# Shaping a minibinder for a MoaD/ThiS family protein

The target is a MoaD/ThiS family protein from a Candidatus Bathyarchaeota archaeon.

Target sequence: MDKYCKHFIVVKFMAILRRTALRPIILFDINEIKLKDLIKIIVLMSNQEFNKRFVFNNLLSSDILVFINGVEIGVLNGLDTILKQGDEVIFLPVVHGGGRSYLIPL

Starting binder: QEEVFVISLKSNEKGFEFLTEALREFRKKFNGNEEGFDEIIDEALKEVAKKLKLSEKEAKEFSKDVKEFMRKWVRLAANKGWIWEDEQ

Here is the predicted structure of the unmutated complex.
């Protein structure tokens, strides 16, 4: 384990998201944040190509799975899940039909 | 590559609101002219501090962290060749 992983919330973009992301991995030096607030920050710092895939109707696209420390957020508190230092967040685009219905007001 | 981009924000939810509002305000003001982006960041930060009715202390503390982030972000986007609005 990398010595910086314990201080950061680590965000990883997978598959096609990597192509248009500003960086495939972003480290957030933040003590604590709700997943939905982190997603708002990501959307606001990203370009149109990335957000075409990442966002739908001002919401996280339903065909993107989100894993926190390997656990899909539907098993946790969804977008209200609280992230803390050392957590790993993975955004994984999948074929439609495997996602969930979460609403994130932008 | 796995080049890292670090965002440091030692704030609470109010600080996150400040950041998101600052990003929105910057994107409204930025017209693609890379000269003067620091001034546009400063203008955005001042307007958001006023909009959110922050104390002078809060505005100073939040602005320091957010300006550092926004300077890094704009430079990184420029290096990656992202086009901001002057493609129209």
């Amino acid at each position: 384990m990398d010595k910086y992983c314990k201080h950061f919330i680590v965000v990883k973009f997978m598959a096609i998201l990597r192509r248009t992301a500003l960086r495939p991995i972003i480290l957030f030096d933040i003590n604590e944040i709700k997943l939905k607030d982190l997603i708002k920050i990501i959307v606001l710092m990203s370009n149109q190509e990335f957000n075409k895939r990442f966002v739908f109707n001002n919401l996280l696209s339903s065909d993107i799975l989100v894993f926190i420390n390997g656990v899909e957020i539907g098993v946790l508190n969804g977008l209200d899940t609280i992230l803390k230092q050392g957590d790993e967040v993975i955004f994984l685009p999948v074929v439609h039909g495997g996602g969930r219905s979460y609403l994130i007001p932008l | 590559q796995e080049e890292v981009f670090v965002i440091s924000l030692k704030s609470n939810e109010k600080g996150f609101e400040f950041l998101t509002e600052a990003l929105r305000e910057f994107r409204k003001k930025f017209n693609g002219n890379e000269e003067g982006f620091d001034e546009i960041i400063d203008e955005a930060l001042k307007e958001v501090a006023k909009k959110l009715k922050l104390s002078e202390k809060e505005a100073k503390e939040f602005s320091k962290d957010v300006k550092e982030f926004m300077r890094k972000w704009v430079r990184l986007a420029a290096n990656k060749g992202w086009i901001w609005e002057d493609e129209q």

All structures and binding outcomes here are computed predictions, and none has been measured.

## The binder's strand and first helix

What happens when binder Gln1 goes to Arg and Phe5 to Pro? Gln1 has no steady contact, while Phe5, in the first strand, packs on target Arg23 and Met45 and pairs its backbone with target Leu27. The calculation disfavors the pair, so the starting design remains the reference, the best so far. Pro5 keeps the pairing but trades target Met45 for Ile26. Proline generally suits strands poorly, though neither swap is tested alone.

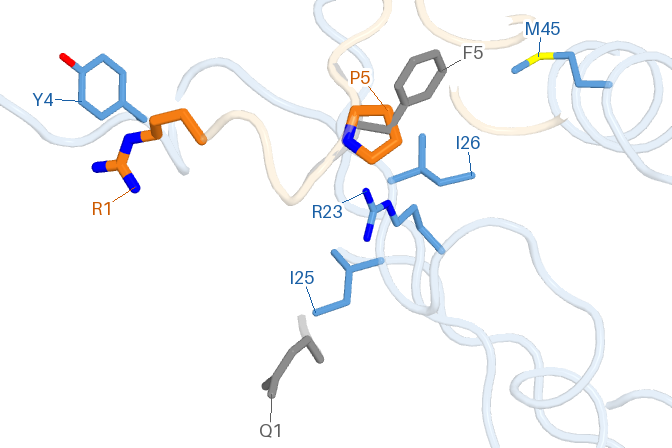
Phe5 to Pro and Gln1 to Arg near target Arg23, Ile26 and Met45, with old side chains gray, new ones orange and target residues blue. Each close-up shows one of several predicted models, with close polar atoms joined by dashes; some don't hold up in repeat predictions, and the text doesn't count them.

How does the first helix take Phe16 to Glu with Arg24 to Leu? Phe16 rests on target Ile30 and Ile33, and Arg24 on target Leu44. Binding is predicted to be greatly impaired. Leu24 keeps its contact, but Glu16 loses target Ile30 and sits near target Asp37. An acid on a greasy patch, beside another acid, is the likely problem.

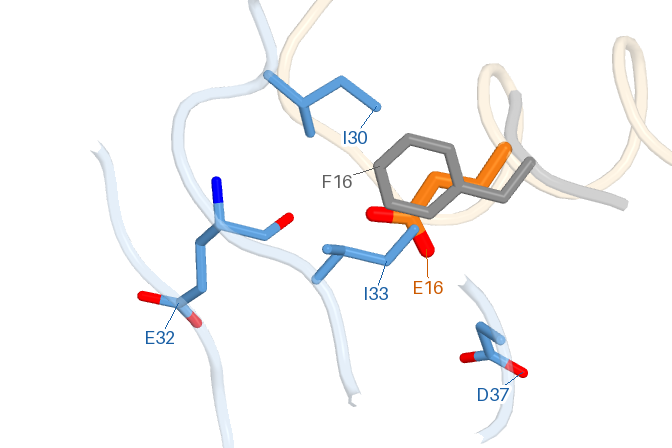
Phe16 to Glu beside target Ile30, Ile33 and Asp37.

What about Leu23 to Pro with Phe69 to Val? These residues, in the first and third helices, touch target Leu44 and Met45 respectively. The calculation strongly disfavors the variant and cannot place it reliably. Proline may disrupt the helix, and valine may be too short to replace the ring.

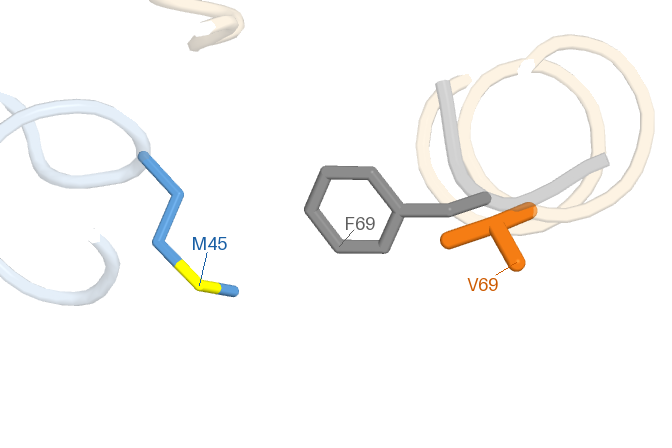
Phe69 to Val near target Met45, with the variant overlaid on the earlier pose.

Is there room for Leu23 to Tyr alone, against target Leu44? This is predicted to impair binding severely. Tyr23 still touches that leucine, but binder Arg24 no longer does, and binder Arg27 and Trp73 lose their hydrogen bonds to the target backbone at Leu44 and Met45. The larger ring probably pushes the surfaces apart.

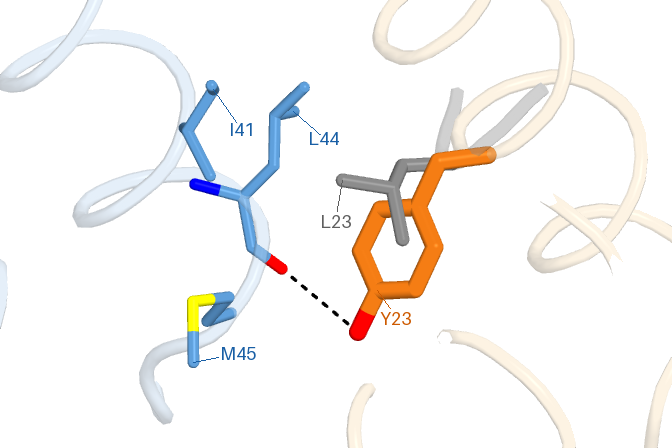
Leu23 to Tyr beside target Ile41, Leu44 and Met45.

Would a smaller residue, Leu23 to Ala, suit the same contact? The calculation disfavors it, though less sharply. Ala23 reaches target Leu44, but binder Arg24 again loses touch. Alanine likely underfills a space that leucine fits well.

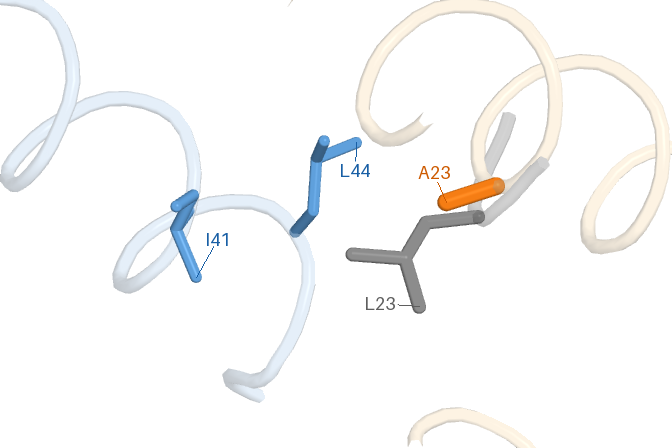
Leu23 to Ala beside target Ile41 and Leu44.

What follows from Glu2 to Arg and Leu19 to Arg? Glu2, in the opening loop, lies against target Ile25, and helical Leu19 against target Ile41. A large impairment of binding is predicted, and no dependable complex emerges. Burying a charge at position 19 is a plausible cause, though the swaps cannot be separated.

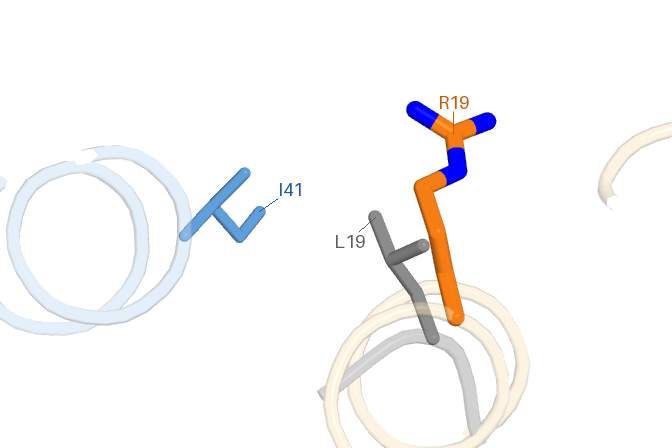
Leu19 to Arg near target Ile41, with the variant overlaid on the earlier pose.

## Along the paired strands

Does Val4 to Ala matter, given that this loop residue leans on target Leu27? Predicted binding is essentially unchanged, and the reference stays. Ala4 touches target Ile25 and Leu27, suggesting that a small side chain suffices here.

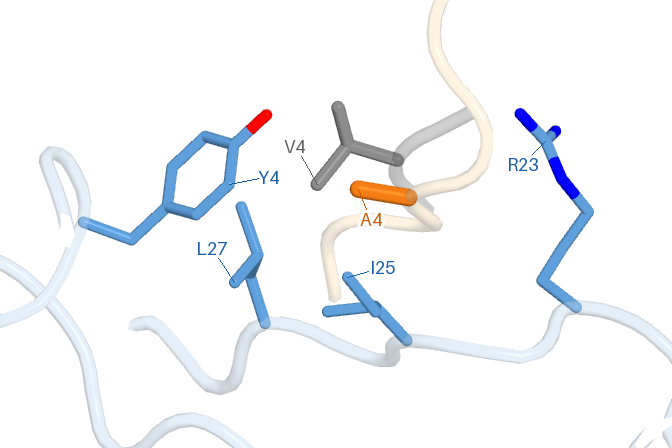
Val4 to Ala beside target Ile25 and Leu27.

And Ile7 to Leu? This strand residue packs on target Ile26, Phe28 and Met45, and its backbone bonds to target Leu27 and Asp29. The swap is predicted to improve binding and enters the reference. Leu7 gives up target Ile26 but keeps the rest, while binder Phe69 gains contact with target Phe28. Moving the side chain's branch point may let this hydrophobic cluster settle more closely.

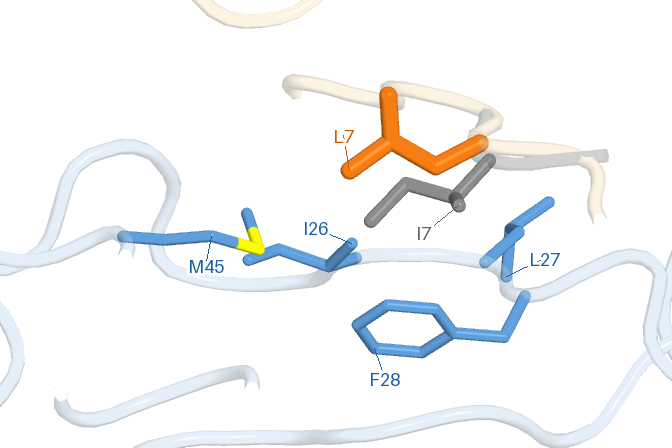
Ile7 to Leu among target Ile26, Leu27, Phe28 and Met45.

How do Glu2 to Pro and Val4 to Ile fare? Glu2 now only grazes target Ile25, and Val4 rests on target Leu27. The calculation favors the pair, and both are carried forward. Pro2 makes no steady contact, Ile4 adds target Tyr4, and binder Lys80 hydrogen-bonds to the backbone of target Leu22. Extra packing or a stiffer loop could account for the gain.

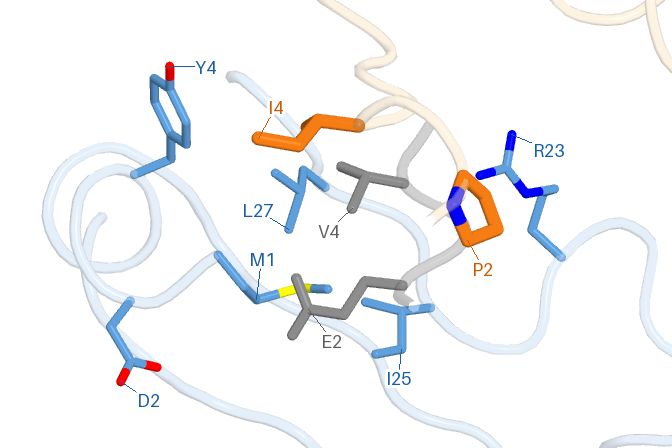
Val4 to Ile and Glu2 to Pro near target Tyr4, Ile25 and Leu27.

## The first helix and the two termini

What if Leu23 to Tyr is combined with Ile4 to Thr? Leu23 sits on target Leu44, and Ile4 on target Tyr4 and Leu27. The combination is strongly disfavored by the calculation. Thr4 exchanges target Tyr4 for Ile25. Tyr23 hydrogen-bonds to the backbone of target Leu44, but binder Arg27 loses its own bond there, and binder Phe69 leaves target Phe28. This echoes tyrosine alone, again suggesting crowding.

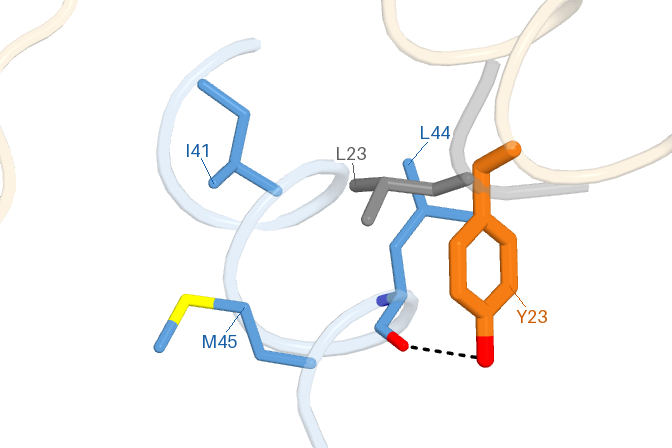
Leu23 to Tyr against target Ile41, Leu44 and Met45.

Does Glu85 to Gly register, in a tail position with no steady target contact? The calculation is about indifferent, and the swap is not kept. Gly85 also stays clear of the target, which probably explains the lack of effect.

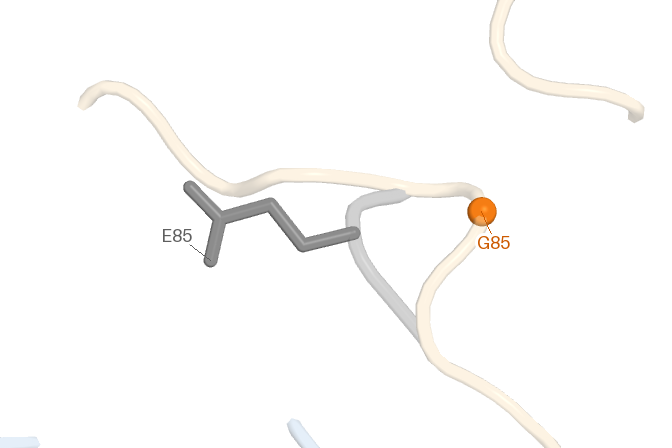
Glu85 to Gly, with no target residue near enough to draw.

Can Phe16 to Leu stand in for the ring on target Ile30 and Ile33? It is predicted to impair binding. Leu16 keeps target Ile33 and reaches Ile41 but loses Ile30, and binder Lys10 drops its hydrogen bond to target Asn31. Both replacements tried here lose target Ile30, so the ring's reach probably matters as well as its greasiness.

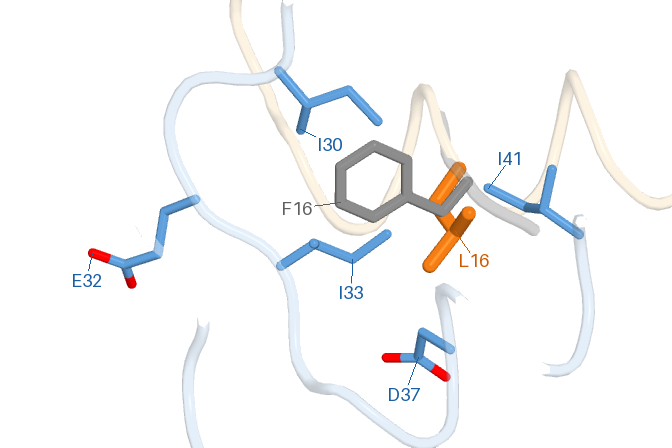
Phe16 to Leu near target Ile30, Ile33 and Ile41.

## The strand, third helix and loops

What comes of Phe5 to Leu with Val6 to Thr? Phe5 touches target Arg23 and pairs with target Leu27, while Val6 packs on target Phe8 and Leu27. Binding is predicted to improve, making this the new reference. Thr6 keeps valine's contacts. Leu5 adds packing on target Leu22 and Ile26 and a backbone bond to target Ile25, and binder Trp84 bonds to the backbone of target Ser46. Longer strand pairing may help, although neither swap can take sole credit.

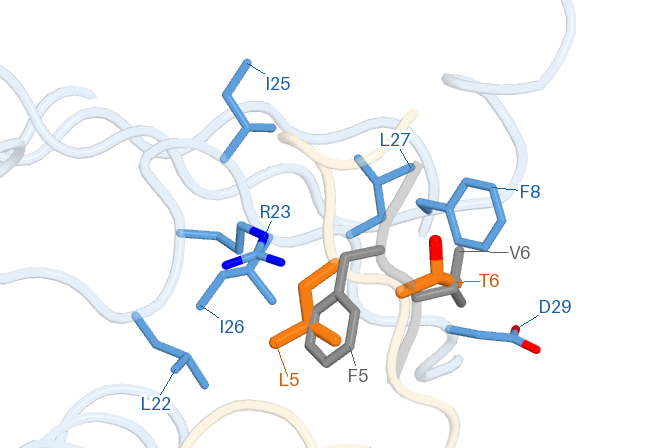
Phe5 to Leu and Val6 to Thr near target Phe8, Leu22, Ile25, Ile26 and Leu27.

How does the strand respond to Glu3 to Leu and Ser8 to Lys? Glu3 merely brushes target Arg23, Pro24 and Ile25, whereas Ser8 hydrogen-bonds to target Asp29. The calculation disfavors this heavily. Lys8 hardly reaches the aspartate, Leu3 takes over Leu5's site, and Leu5 moves to target Phe28 and Asp29. The strand appears to slip by two residues, perhaps because the new leucine competes for that site.

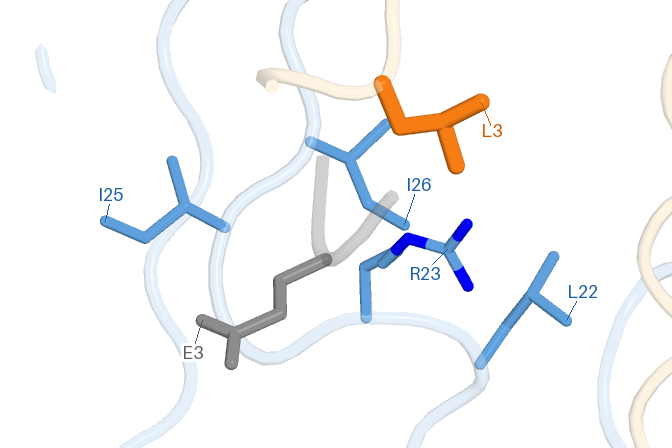
Glu3 to Leu near target Leu22, Arg23 and Ile26, with the old binder overlaid on the new pose.

Are other aromatics equivalent, as in Trp73 to Phe and Trp82 to Tyr? Trp73, in the third helix, packs on target Met45 and hydrogen-bonds to its backbone. Trp82, in the following loop, covers target Ala21, Leu22, Ser46 and Asn47. The pair is predicted to impair binding substantially. Tyr82 keeps its packing and adds backbone bonds to target Thr20 and Leu22, but Phe73 cannot donate tryptophan's hydrogen bond. Farther away, binder Lys10 loses target Asp29 and Asn31. These losses may outweigh the gains.

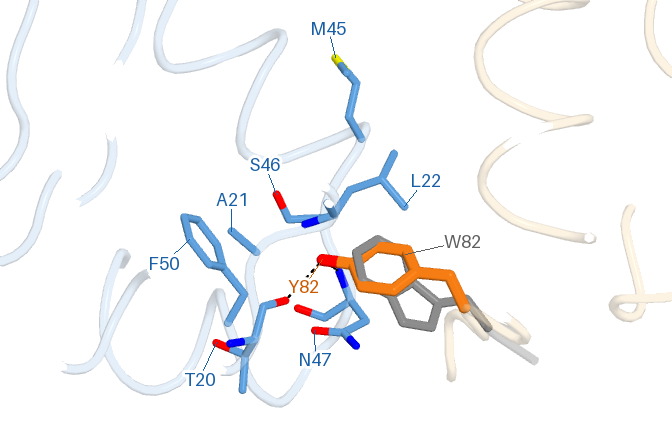
Trp82 to Tyr among target Thr20, Ala21, Leu22, Ser46 and Asn47.

What do Lys10 to Val and Leu76 to Ala do? Lys10, just past the strand, forms a salt bridge with target Asp29 and a hydrogen bond with target Asn31. Leu76, in the third helix, packs on target Leu22 and Arg23. The calculation strongly disfavors the change. Val10 turns to target Ile30 and Ile33, Ala76 keeps only target Leu22, and binder Glu3 now pairs with target Leu27. The strand seems to slip again, possibly for want of its polar anchor.

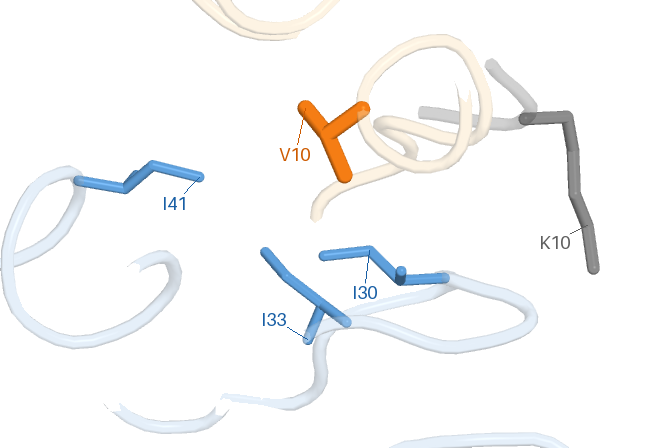
Lys10 to Val near target Ile30, Ile33 and Ile41, with the old binder overlaid on the new pose.

## What the target asks of a binder

The best design carries Glu2 to Pro, Val4 to Ile, Phe5 to Leu, Val6 to Thr and Ile7 to Leu. It is predicted to bind far better than the start, with a confidently modelled interface.

Its sequence: QPEILTLSLKSNEKGFEFLTEALREFRKKFNGNEEGFDEIIDEALKEVAKKLKLSEKEAKEFSKDVKEFMRKWVRLAANKGWIWEDEQ

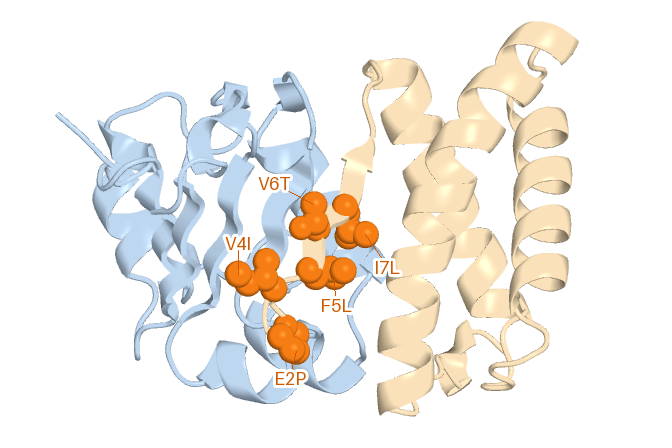
The whole final complex, with the target pale blue, the binder pale orange and side chains that differ from the start as orange spheres.

The predictions favor a binder strand paired with target Ile25 through Asp29, with leucines at positions 5 and 7 for hydrophobic packing and with Ser8 and Lys10 making polar contacts at target Asp29 and Asn31. On the first helix, they favor aromatic Phe16 over target Ile30 and Ile33, and leucines at 19 and 23 against target Ile41 and Leu44. Binder Phe69, Trp73, Leu76 and Trp82 cover the area around target Met45 and Leu22, though they were only changed in paired swaps.

The predictions argue against enlarging or shrinking Leu23 and against shortening Phe16. With less certainty, they also discourage charges on the hydrophobic face, proline within the strand or helix, and swaps that let the strand slide out of register.